The surface this minibinder covers is mostly helical, a stretch of tryptophans and aliphatic side chains with polar and charged residues among them. It belongs to a putative plasmid maintenance protein from Escherichia, possibly just one domain of it.

Target sequence: MSACASLPEQWKLLPQRQADWLTGKAALTPEMAIKLSVVIGSSPQMWLNLQNAWSLAEQKKTVDVSRLRRLVTQ

Starting binder, 82 residues: DVDKARKEQRKFLSKIIDVFLGEEELSDDDLTKAIKSLIKSGENLIKQLSKVAKEEGSKDLKNTADNVKEIRKNLKKILKNR

Co-folded model of the target and the binder:
């Protein structure tokens, strides 16, 4: 089975890669953050912060907190 | 707007993952083209994030813009070493 022969030009030609979105390739894991920090630089925490900032912004659009009670005193 | 800036941030990270962590090996020429494209995209993203961060008074967006600046700086270093 030679799966790698069918992808090189295809993935370079997809500027908004819906497959990456659907497969979770854009979802950064701690493993990926460590790898990026070695390859490009910066820290794994910086890379994770980029993913977390996106994830929080997306979740705030849909998460319903109206029924939650604050238990921490002000 | 914040939503547009965050969408562009997502695309930027997604492309970095594809280029550097993708399952397919890029030729040297394709890697160079991809890095140059990422540097240009990063510049535009920095401007967009910084503008929205200032308009919203958002430290979080400012920090994101600073992170993209660092990434872009490192990408330029990679090009110089090739």

Every structure and binding outcome here comes from computation, with nothing measured. The binder engages mainly through helices 1 and 3. All substitutions are in the binder, and each variant is compared with the parent sequence, meaning the best design so far.

The first variant combines I16F, F20M and I78L. In the parent, Ile16 rests against target Leu36 and Trp47, Phe20 against target Val39 and Ile40, and Ile78 reaches that same Ile40 from helix 3. With these substitutions, the binder ends up with far worse predicted binding. No reliable pose emerges, so contacts cannot explain the loss, though a disturbed hydrophobic fit is plausible.

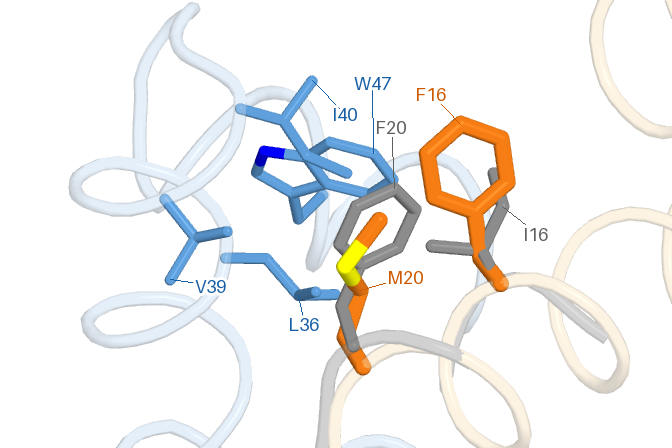
F20M and I16F laid onto the parent's pose near target Leu36, Val39, Ile40 and Trp47, with old side chains gray, new ones orange and target residues blue. Throughout, dashed lines are the polar contacts of just the one model drawn; the description keeps to bonds found in a majority of the models.

R6N, Q9K and L21I all fall in helix 1. Binder Arg6 lies along target Ala53, Trp54 and Ala57, binder Gln9 hydrogen-bonds to the target's Leu50 backbone, and binder Leu21 meets target Met32, Lys35 and Leu36. In silico, affinity declines relative to the parent sequence. Lys9 preserves the hydrogen bond, but Asn6 keeps only Trp54, and binder Ile21 and Ile17 both miss Met32. Thinner packing at both ends of the helix may be responsible.

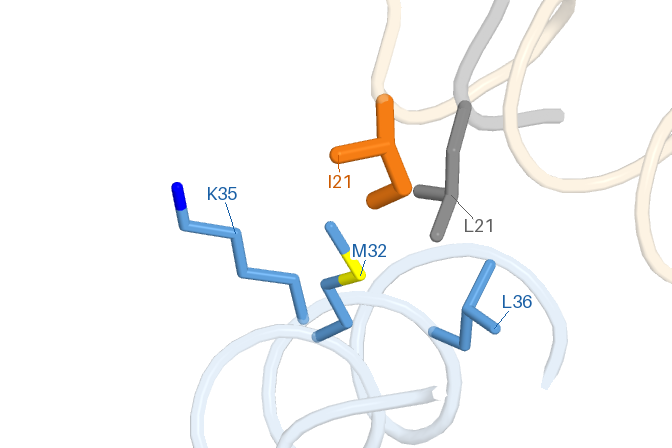
L21I beside target Met32, Lys35 and Leu36.

Next come K7D, K11L and I17V, also in helix 1. Lys7 only grazes target Trp54, binder Lys11 has no lasting partner, and binder Ile17 touches target Leu28 and Met32. Assuming the binder acquires all three, the complex is predicted to be more stable, and this becomes the parent sequence. Asp7 reaches target Leu22, Leu11 covers target Gln18 and Leu22, and Val17 meets target Trp21. Binder Leu13 also gains target Trp21 and Leu28. Better burial of the Trp21 and Leu22 patch is a likely reason, though no single substitution can be credited.

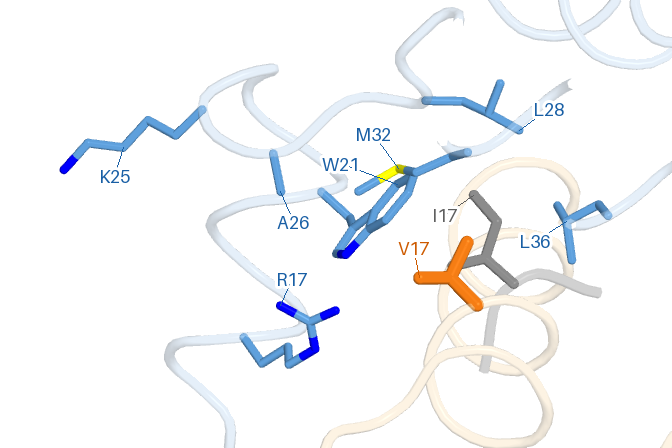
I17V among target Trp21, Leu28, Met32 and Leu36.

Q9Y and R10H change neighbours in helix 1. Gln9 bonds to the target's Leu50 backbone, while Arg10 lies against target Trp21, Leu22 and Trp54 and hydrogen-bonds to target Gln51 and the Trp21 and Ala26 backbones. As for this pair, the modelled binder ends up binding far worse. Tyr9 retains its hydrogen bond and adds packing, but His10 merely touches Trp21, and binder Asp3 loses its salt bridge to target Lys61. Histidine probably lacks the reach for arginine's polar partners.

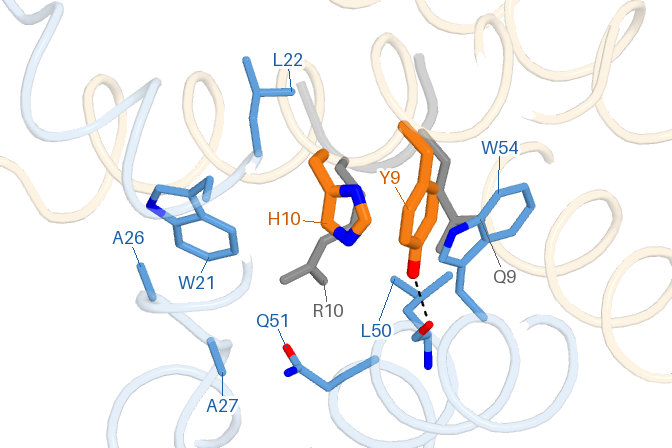
R10H and Q9Y with target Trp21, Leu22, Ala26, Leu50, Gln51 and Trp54.

Another variant pairs L21W with N74S. Leu21 sits against target Met32, Lys35 and Leu36, and Asn74 in helix 3 touches target Ile40 and hydrogen-bonds to target Ser42. Computed affinity falls far below the parent's. The new tryptophan reaches target Trp11 and Gln18 in a shifted pose, binder Leu11 loses its contacts, and Ser74 lacks the hydrogen bond. The large ring may gain its partners by displacing the binder.

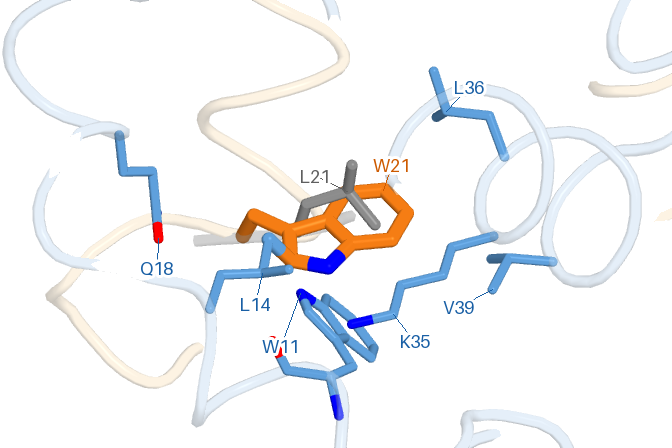
L21W, with the old binder laid onto the new pose, near target Trp11, Gln18, Lys35, Leu36 and Val39.

F20H and S37G replace the phenylalanine covering target Val39 and Ile40 and a helix 2 serine with no persistent contact. If the binder takes on both, the complex is expected to be less stable. His20 turns toward target Met32 and Leu36, the binder moves, and its Arg10 loses the bonds to target Ala26 and Gln51. A polar ring probably suits the aliphatic patch poorly, and glycine could also weaken helix 2.

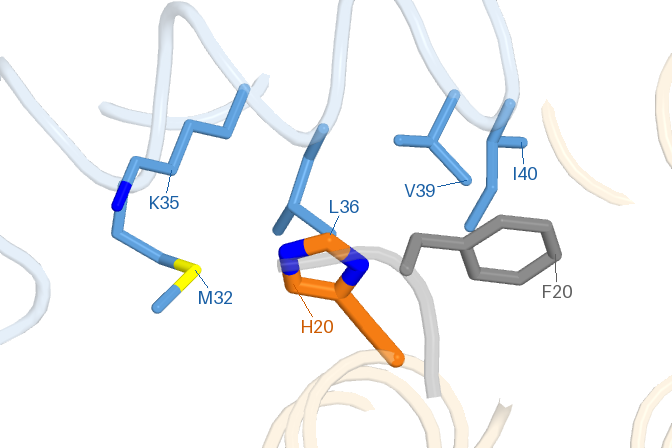
F20H with target Met32, Leu36, Val39 and Ile40.

With R6L and D18R, the helix 1 residues replaced are Arg6, now touching target Ala57, and Asp18, which forms a salt bridge with target Arg17. The binder ends up binding worse in the prediction. Leu6 just brushes target Trp54 and Ala57, and Arg18 hardly reaches target Gln18. Trading a complementary charge for a like one plausibly contributes.

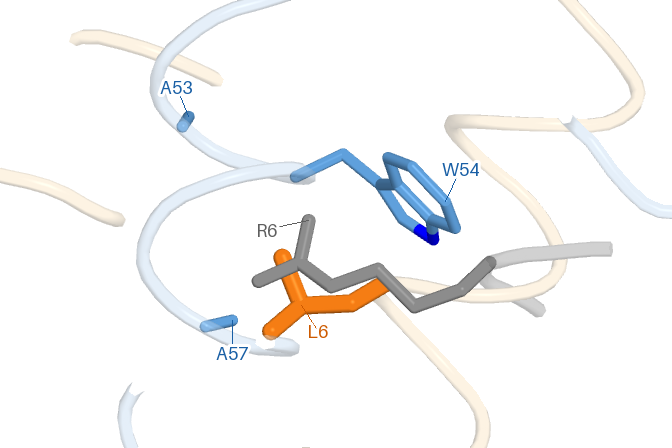
R6L next to target Ala53, Trp54 and Ala57.

R10K and S14M both concern target Trp21, which binder Ser14 touches and binder Arg10 engages through packing and a backbone hydrogen bond. In silico, affinity improves over the parent sequence, and both substitutions are carried forward. Lys10 keeps the bonds to the target's Trp21 and Ala26 backbones and lies against Trp21, Leu22, Gln51 and Trp54. Met14 spreads across target Arg17, Gln18 and Trp21. The gain may come from broader packing with the backbone bonds intact, although the two changes are not separated.

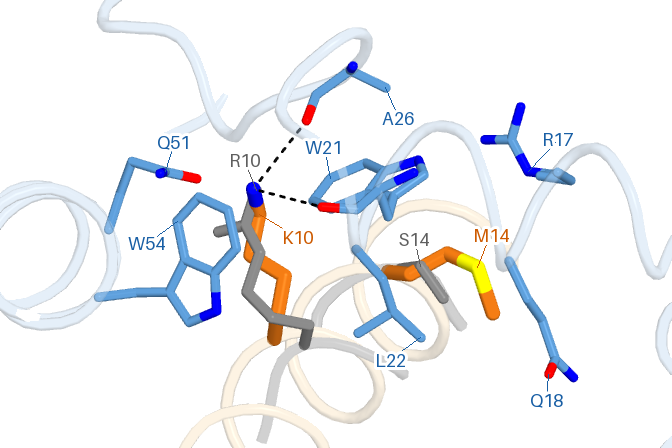
R10K and S14M amid target Arg17, Gln18, Trp21, Leu22, Ala26, Gln51 and Trp54.

Now take L11K with L26Y. Leu11 covers target Gln18 and Leu22, while Leu26, in a binder loop, has no regular partner. Assuming these substitutions, the modelled complex is far less stable. Neither new side chain holds a contact, and the binder loses both Asp7's contact with target Leu22 and Lys10's bond to target Ala26. This supports a role for leucine at position 11, though the loop change may contribute.

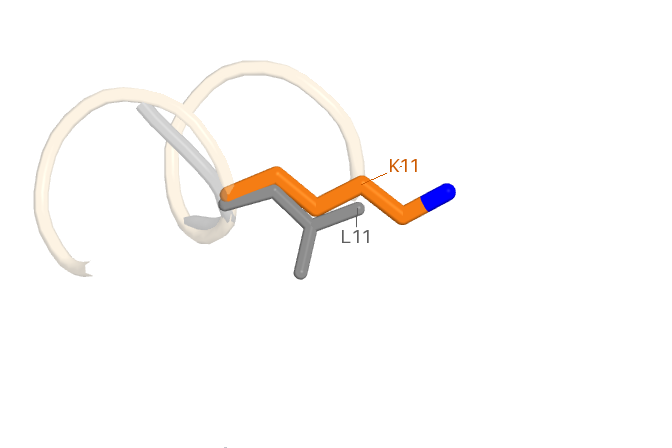
L11K, with the old binder laid onto the new pose and no target residue near enough to draw.

K10Q and K15M replace two helix 1 lysines, the first bonded to the target's Trp21 and Ala26 backbones and the second leaning on target Trp11. Here the binder is predicted to bind about as well as before, and the parent stays. Gln10 keeps the Trp21 bond and exchanges the Ala26 bond for one to target Gln51, while Met15 touches target Pro8 and Trp11. A flexible, neutral donor seems workable at position 10, unless methionine is offsetting a loss.

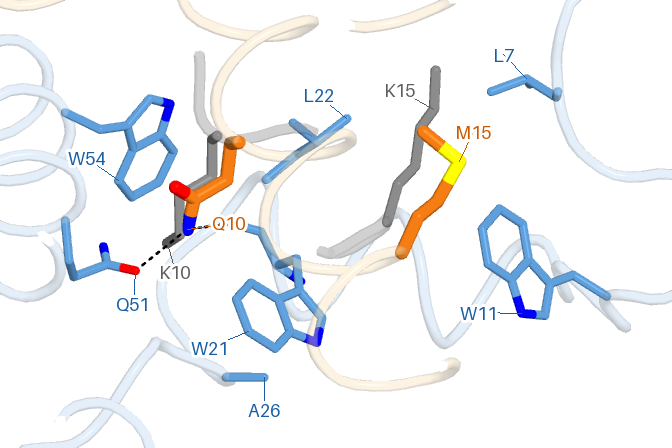
K10Q and K15M with target Trp11, Trp21, Ala26, Gln51 and Trp54.

L13K and V19A alter Leu13, nestled among target Leu28, Trp47, Leu50 and Gln51, and Val19, which touches target Trp11. The variant's calculated affinity drops sharply relative to the parent. Lys13 moves over to target Trp21 and Trp54, Ala19 loses contact, and the binder settles differently. A charged side chain is probably a poor match for the largely hydrophobic site that leucine fills.

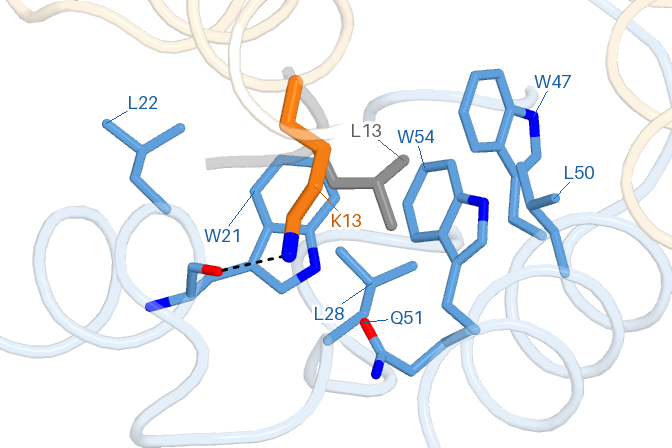
L13K among target Trp21, Leu28, Trp47, Leu50 and Trp54.

R6N is also tried with E70M. In this parent, Arg6 contacts target Ala53 and Ala57, and Glu70 in helix 3 hydrogen-bonds to target Ser42. Given both changes, the complex is predicted to be less stable. Asn6 leaves the alanines for target Trp54 and a bond to target Glu58, while Met70 only skims Ser42. The new hydrogen bond apparently does not repay what is lost.

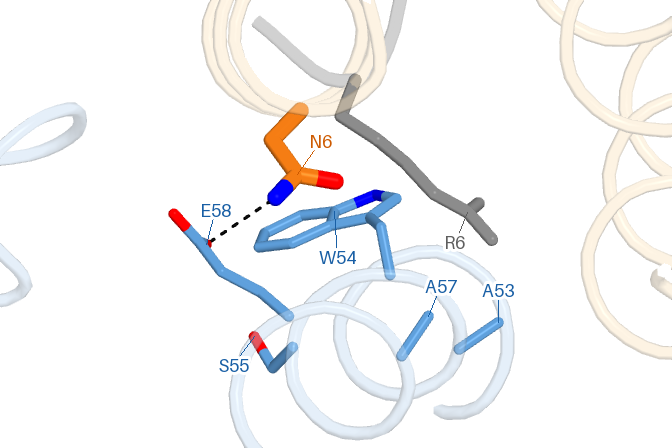
R6N beside target Ala53, Trp54, Ala57 and Glu58.

Q9T, L11F and L13F change the glutamine bonded to target Leu50, the leucine over target Gln18 and Leu22, and the leucine among target Leu28, Trp47, Leu50 and Gln51. As for this set, predicted binding ends up much worse. Thr9 loses contact, Phe11 keeps leucine's partners, and Phe13 retains only Trp47 and Leu50. The missing hydrogen bond and an oversized ring at position 13 are both possible causes.

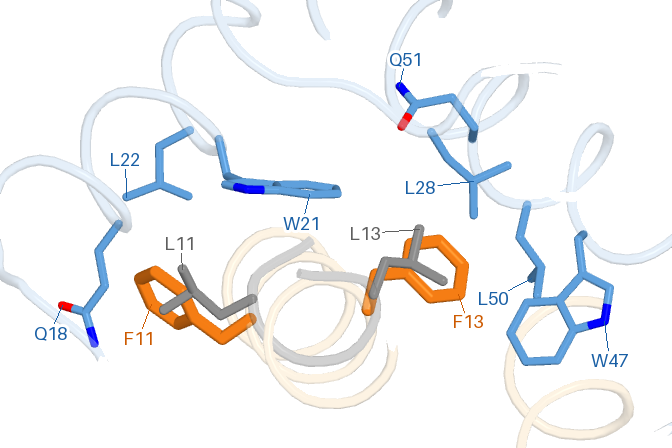
L13F and L11F with target Gln18, Leu22, Leu28, Trp47 and Leu50.

L21D, L75Y and I78M involve Leu21, against target Met32, Lys35 and Leu36, and two helix 3 residues that touch target Ile40. In silico, affinity declines steeply from the parent's. Tyr75 and Met78 still reach Ile40, but Asp21 makes only a glancing contact with Met32. Binder Phe20 leaves Ile40 for the vacated patch. Despite the target lysine there, this site appears to want a hydrophobic partner.

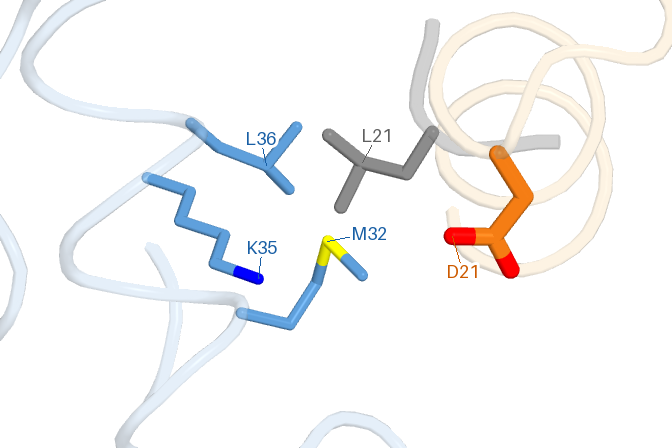
L21D near target Met32, Lys35 and Leu36.

In the R6L, M14L and T64V variant, the outgoing residues are Arg6 on target Ala53 and Ala57, Met14 across target Arg17, Gln18 and Trp21, and helix 3's Thr64, faintly touching target Leu50 and Ala53. Once the binder acquires these, the computed complex is far less stable. Leu14 and Val64 keep the same partners, but Leu6 moves to target Trp54. Binder Gln9 and Lys10 lose their bonds to the target's Leu50 and Trp21 backbones, respectively, although Lys10 forms others. That rearrangement may be the cost, but its source is unclear.

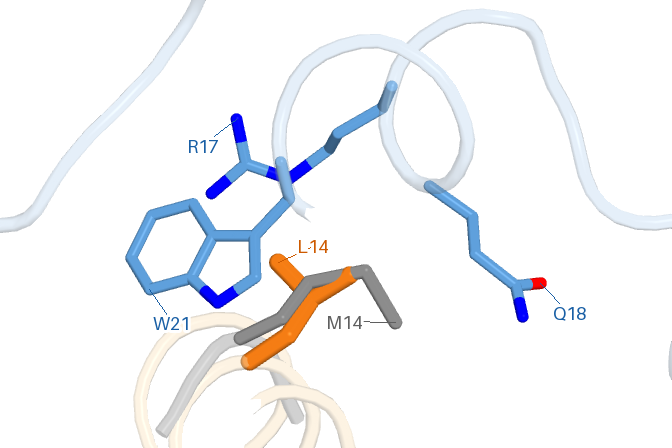
M14L against target Arg17, Gln18 and Trp21.

V17I, D18H and L26P replace the valine on target Trp21 and Met32, the aspartate touching target Trp11 and paired with target Arg17, and the unengaged loop leucine. The binder ends up with much weaker modelled binding. Ile17 adds target Leu28, His18 keeps Trp11 without the salt bridge, and Pro26 remains unengaged. Binder Asp7 and Lys10 also lose target Leu22. The missing charge pair is a reasonable suspect, though extra bulk or a stiffer loop could matter too.

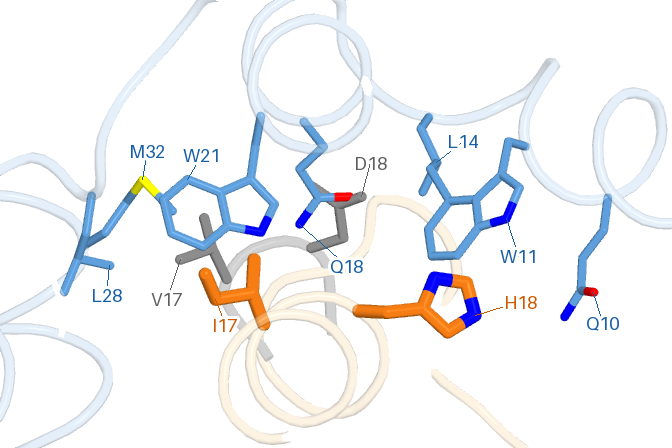
V17I and D18H with target Trp11, Trp21, Leu28 and Met32.

The best design overall carries K7D, R10K, K11L, S14M and I17V. It is predicted to bind far better than the start, with a confidently modelled interface.

Final sequence: DVDKARDEQKLFLMKIVDVFLGEEELSDDDLTKAIKSLIKSGENLIKQLSKVAKEEGSKDLKNTADNVKEIRKNLKKILKNR

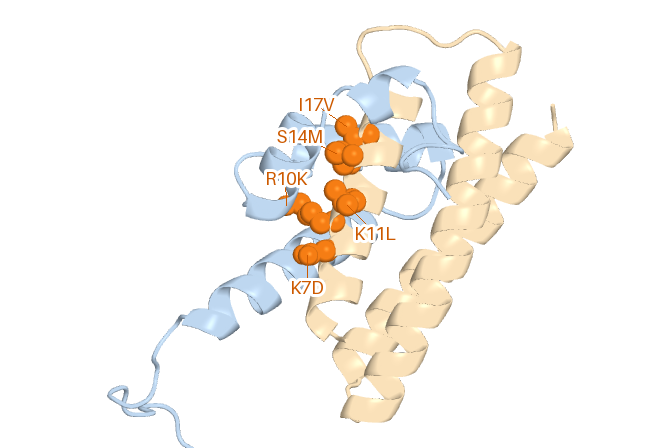
The whole final complex, with the target pale blue, the binder pale orange and side chains that differ from the start as orange spheres.

Since substitutions always come in groups, the preference at any one position is an inference. The predictions favor a helix 1 that surrounds target Trp21 and Leu22, with leucine at binder position 11, methionine at 14, valine at 17 and a long, flexible hydrogen-bond donor such as lysine or glutamine at 10. They also favor keeping binder Leu13, Ile16, Phe20 and Leu21 on the adjoining hydrophobic surface, with helix 3 covering target Ile40, Met46 and Trp47.

Around that core, the favored designs retain binder Arg6 along target Ala57, binder Asp18 paired with target Arg17, binder Gln9 bonded to the target's Leu50 backbone, and binder Glu70 and Asn74 bonded to target Ser42. The predictions disfavor variants with charges at binder positions 11, 13 or 21, bulky aromatics at 13 or 21, or histidine at 10, 18 or 20. New contacts that come with a shifted pose do not make up for the ones displaced in these models.